# Nanobody edits against a Chromatiaceae polyketide cyclase / dehydrase and lipid transport protein

Target sequence, possibly one domain of the protein: MIKAQASTLIRRPPAPVFEFVADNFHRNYPRWSPEVKQFQVLSEGAIRTGWRARQVRVDVGRRTEATFRVSGYEPGRRLSFEGISRPFRVDYRFEPVHHHTRVTFTFELPRLELMWRPFERLIRATVQDSAERLVQNVKRLAEAELPAPDLRSPSGDALD

Starting nanobody: DVQLVESGGGLVQPGGSLRLSCAASGDIFSSYIMGWYRQAPGKQRELVATISSKGRTEYADSVKGRFTISRDNAKNTVYLQMNSLRPEDTAVYYCNALLIYGGVNFEMYWGQGTLVTVSS

The site on the target comprised a helical stretch from Trp116 to Arg133 and neighbouring strands and loops bearing Asp59, Arg62, Arg86 and Phe88. The starting nanobody engaged it mainly through CDR3. All structures and binding effects reported here were predicted, not measured in a laboratory. Numbering is sequential along each chain, and edited residues always belong to the binder. The starting nanobody served as the first working design, and edits were retained only where stated.

1. The CDR3 mutant Ile100Tyr + Gly102Ser + Gly103Ser ranked lower than the starting design. Tyr100 kept target Thr126 but exchanged Ile123 for Val127. Where the glycines had made only glancing contact, Ser102 hydrogen-bonded to target Thr64 and Ser103 lay against Phe107. Binder Phe106 lost target Leu109, and no single edit could be blamed.

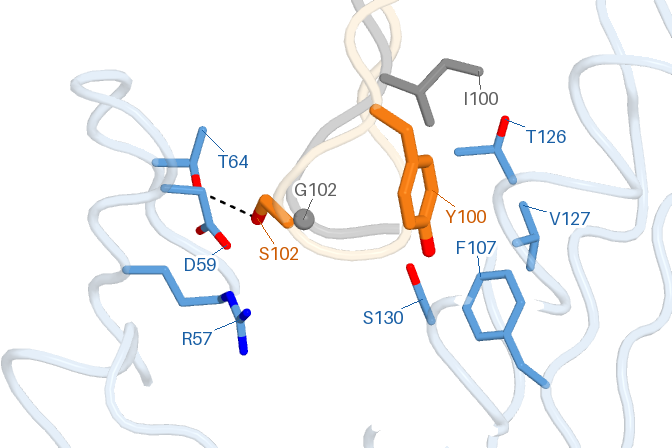
Ile100Tyr and Gly102Ser near target Thr64, Thr126 and Val127, with old side chains gray, new ones orange and target residues blue. Each close-up shows one of several predicted models, with close polar atoms joined by dashes; the text counts only contacts that most of the models share.

2. Ile33Val + Gly103Leu + Asn105His came out ahead in the prediction and became the working design. In CDR1, Val33 met target Ala125, Thr126 and Asp129 instead of Leu122. Leu103 packed against target Arg57, Phe88 and Phe107, plausibly filling space that glycine had left empty, while His105 gave up the hydrogen bond to target Arg86. CDR2 gained a hydrogen bond from Ser53 to target Asp129 and a salt bridge from Arg56 to target Glu132. Credit belonged to the combination.

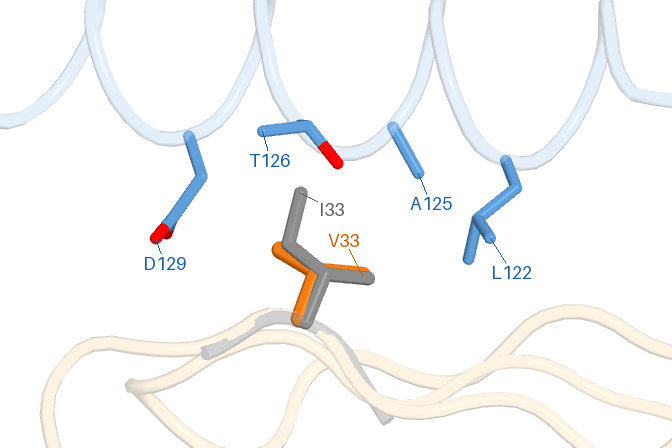
Ile33Val beside target Leu122, Ala125, Thr126 and Asp129, with the old binder laid onto the new pose.

3. Arg56Tyr, in CDR2, was expected to be a weaker binder. Arginine had paired with target Glu132, whereas the uncharged tyrosine found no stable partner, suggesting that the positive charge mattered.

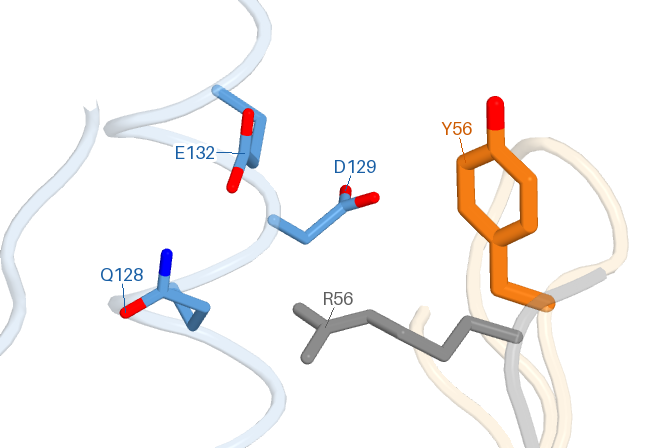
Arg56Tyr near target Gln128, Asp129 and Glu132.

4. Leu98Trp, in CDR3, was predicted to be deleterious. Tryptophan kept the leucine's contacts with target Leu122, Ile123 and Thr126 and added Trp116. However, binder Val33 lost target Ala125 and Asp129, and framework Leu47 lost target Arg121. The bulky ring may have eased its neighbours off the helix.

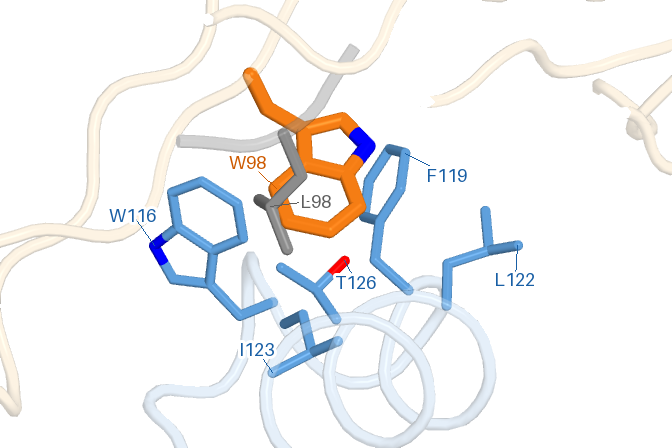
Leu98Trp among target Trp116, Leu122, Ile123 and Thr126.

5. Gly102Ile ranked far lower. The backbone of this CDR3 glycine had hydrogen-bonded to target Asp59. The mutant could not be placed with confidence, so its contacts were unknown, although a branched side chain may have lacked room or disfavoured the loop's shape.

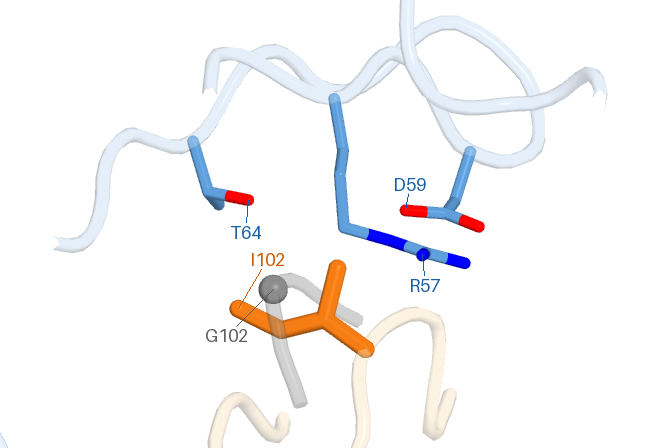
Gly102Ile near target Arg57, Asp59 and Thr64.

6. Ile100Gln was predicted to be beneficial and was carried forward. Isoleucine had rested on target Thr126 and Val127, while glutamine hydrogen-bonded to Ser130. Binder Val33 regained target Leu122, and binder Phe106 traded target Leu112 for Val127. The amide probably suited this position because it could satisfy a nearby hydroxyl, as a hydrocarbon could not.

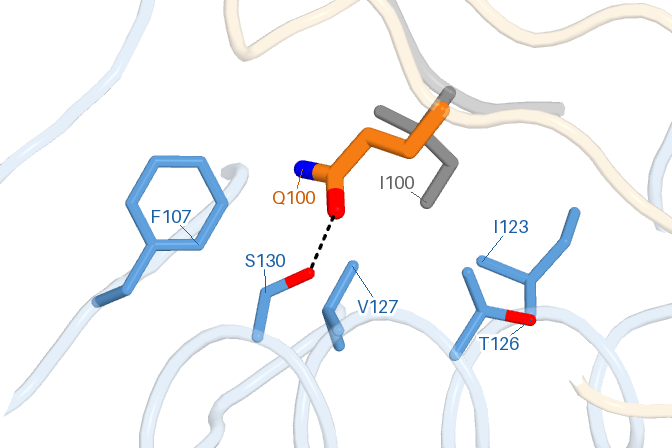
Ile100Gln beside target Thr126, Val127 and Ser130.

7. The reversion Val33Ile came out behind in the prediction. Isoleucine kept the valine's contacts with target Leu122, Ala125 and Thr126 and reached Asp129, but binder Ser53 lost its backbone hydrogen bond to that aspartate. One extra carbon apparently crowded the polar contact.

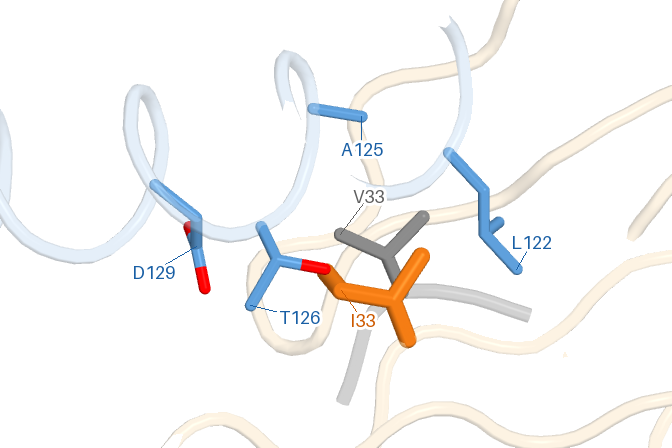
Val33Ile against target Leu122, Ala125, Thr126 and Asp129.

8. Val104Thr, in CDR3, was predicted to be neutral. Threonine, similar in shape to valine, preserved the packing against target Arg86, Phe88 and Leu109 and added a hydrogen bond to Arg86. That bond may only have repaid the cost of taking a hydroxyl out of water.

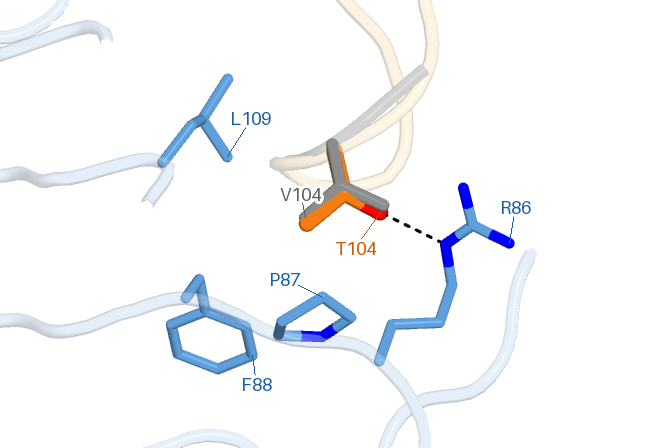
Val104Thr near target Arg86, Phe88 and Leu109.

9. With Ser53His, the ranking was essentially unchanged. Like serine, histidine bonded to target Asp129 through both backbone and side chain. Its additional packing against that residue brought no evident benefit.

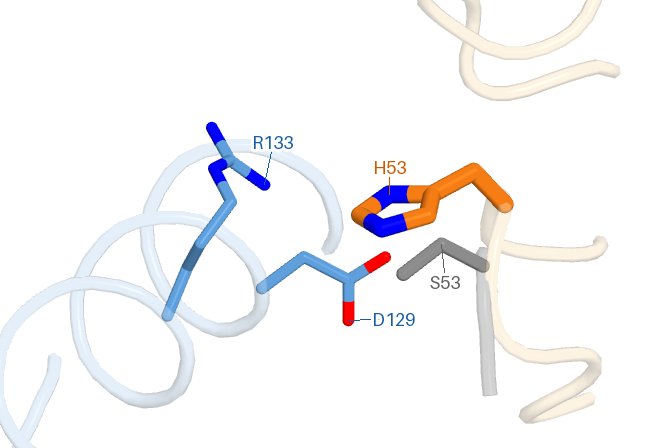
Ser53His beside target Asp129 and Arg133.

10. Ser53Tyr ranked about level with the working design. The side-chain hydrogen bond to target Asp129 disappeared, but the backbone bond remained. Together with the histidine mutant, this suggested that the side chain here mattered little.

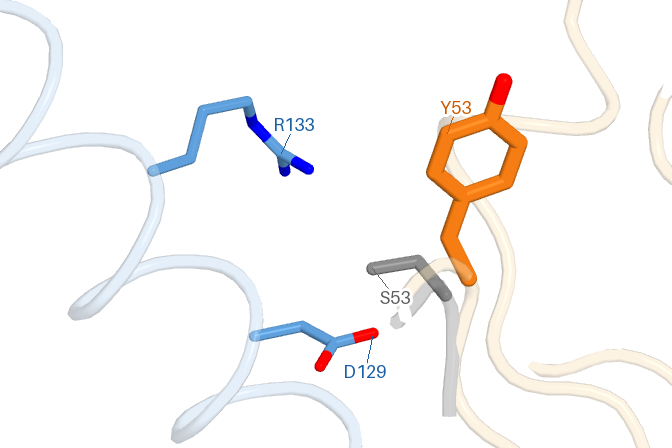
Ser53Tyr beside target Asp129 and Arg133.

11. Gln100Phe + Tyr101Phe + Val104Leu was expected to be a much weaker binder. Phe100 replaced the hydrogen bond to target Ser130 with packing against Phe107, Thr126 and Val127. Phe101 kept the tyrosine's contacts with target Asp59, Arg62 and Thr64. Leu104 lost target Leu109, and binder Leu103 lost target Arg57. The greasier, bulkier CDR3 seemed to fit less well, though no edit was isolated.

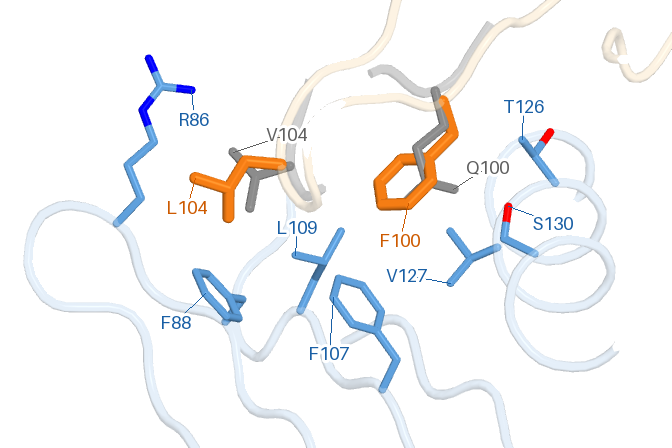
Gln100Phe and Val104Leu near target Arg86, Phe88, Leu109 and Ser130.

12. Ser31Arg + Asn96Lys + Tyr101Arg ranked lower. In CDR1, where serine had had no stable partner, Arg31 paired with target Glu35 but also approached the like-charged Arg133. Lys96 lay against target Phe119, whereas asparagine had only grazed Leu122. Arg101 bonded to the backbone of target Val60 and stayed against Arg62, but lost Asp59 and Thr64. The bond from binder Gly102 to target Asp59 also vanished. Placing positive charges near target arginines may have contributed.

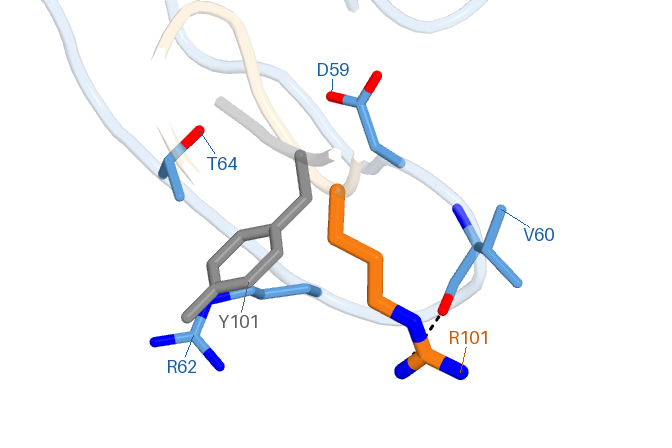
Tyr101Arg among target Asp59, Val60, Arg62 and Thr64.

13. Arg56Val + Leu98Phe + Leu99Lys came out far behind in the prediction, and the binder shifted on the target. Val56 lost the salt bridges that arginine now made to target Asp129 and Glu132. Phe98 lost target Thr126, and Lys99 kept Val60 but left Arg62, perhaps through repulsion. Binder Val33 and Thr50 also lost contacts with the helix. The individual contributions could not be separated.

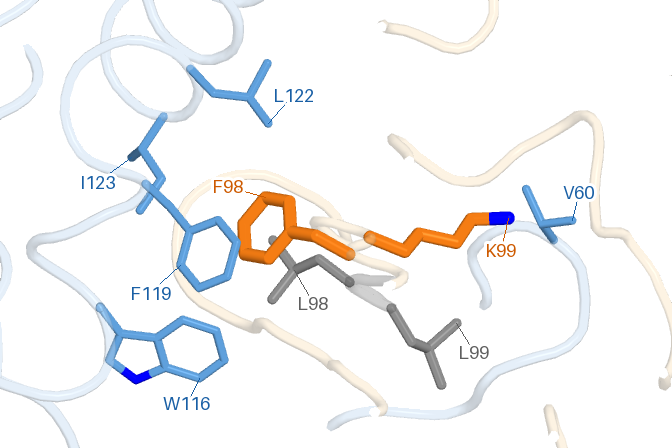
Leu98Phe and Leu99Lys near target Val60, Leu122 and Ile123, with the old binder laid onto the new pose.

14. Arg56Glu was predicted to be deleterious. The salt bridges to target Asp129 and Glu132 gave way to a negative charge close to Glu132, and binder Glu58 lost its pairing with target Arg121. Like the tyrosine mutant, this pointed to a preference for positive charge at position 56.

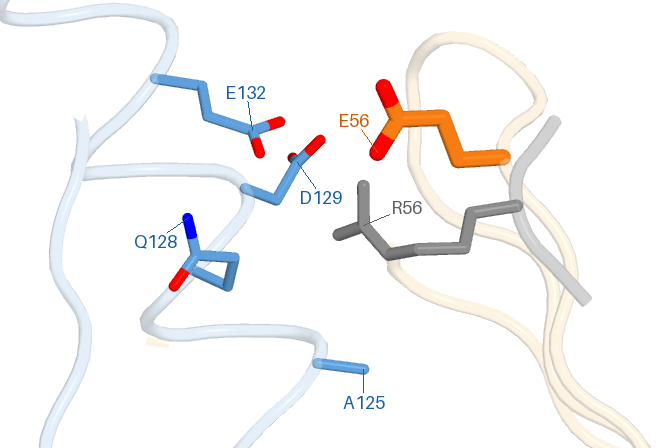
Arg56Glu near target Asp129 and Glu132.

15. Glu58Asp, in CDR2, ranked higher and was retained. The shorter acid kept the salt bridge to target Arg121. Framework Tyr37 gained packing against target Leu122 and a hydrogen bond to the Pro118 backbone, and binder Lys54 bonded through its backbone to target Asp129. Although binder Leu98 lost target Thr126 and binder Phe106 lost target Val127, the shorter side chain may have let the nanobody sit closer to the helix.

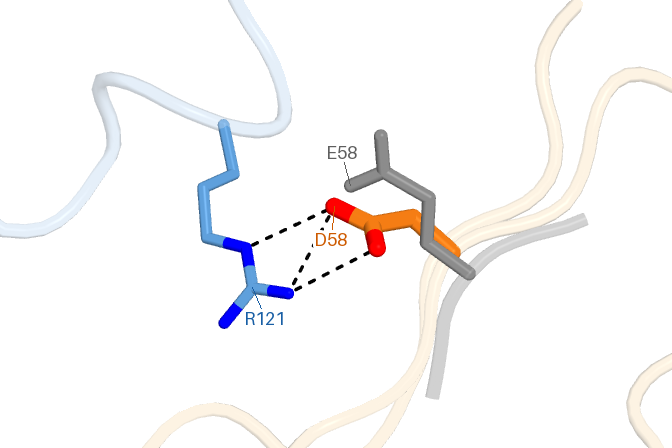
Glu58Asp beside target Arg121.

The best design overall carried Ile33Val + Glu58Asp + Ile100Gln + Gly103Leu + Asn105His. It ranked far higher than the start, and its interface was predicted with confidence.

Final nanobody: DVQLVESGGGLVQPGGSLRLSCAASGDIFSSYVMGWYRQAPGKQRELVATISSKGRTDYADSVKGRFTISRDNAKNTVYLQMNSLRPEDTAVYYCNALLQYGLVHFEMYWGQGTLVTVSS

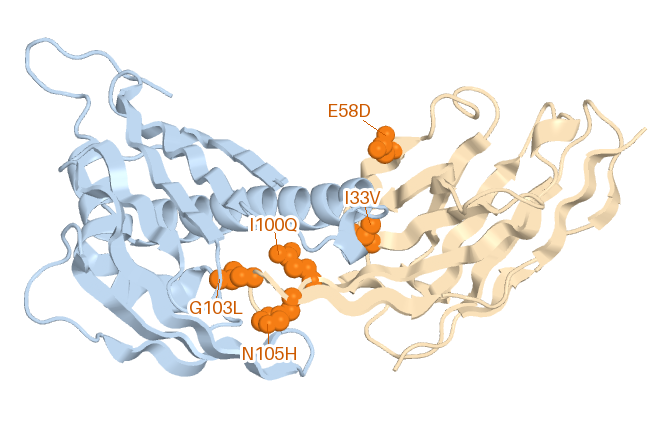
The final complex, with the target pale blue, the binder pale orange and side chains that differ from the start as orange spheres.

Against this target, the predictions favoured a hydrophobic centre of closely fitted side chains. Binder Val33, Tyr37, Leu98, Phe106 and Met108 covered the target surface from Trp116 to Thr126, while Leu103 and a valine or threonine at 104 met target Phe88. Polar partners surrounded this centre: arginine at binder position 56 for target Asp129 and Glu132, aspartate at 58 for Arg121, and glutamine at 100 for Ser130. Binder Tyr101 and Glu107 engaged target Arg62, and the backbones of binder residues 102 and 53 bonded to target Asp59 and Asp129, respectively, with position 53 tolerating larger side chains. The predictions disfavoured extra bulk at binder positions 33 and 98, isoleucine in place of Gly102, and loss of the positive charge at 56. Less certainly, because these edits came only in combinations, they also disfavoured aromatic residues at 100 and new positive charges beside the target's arginines.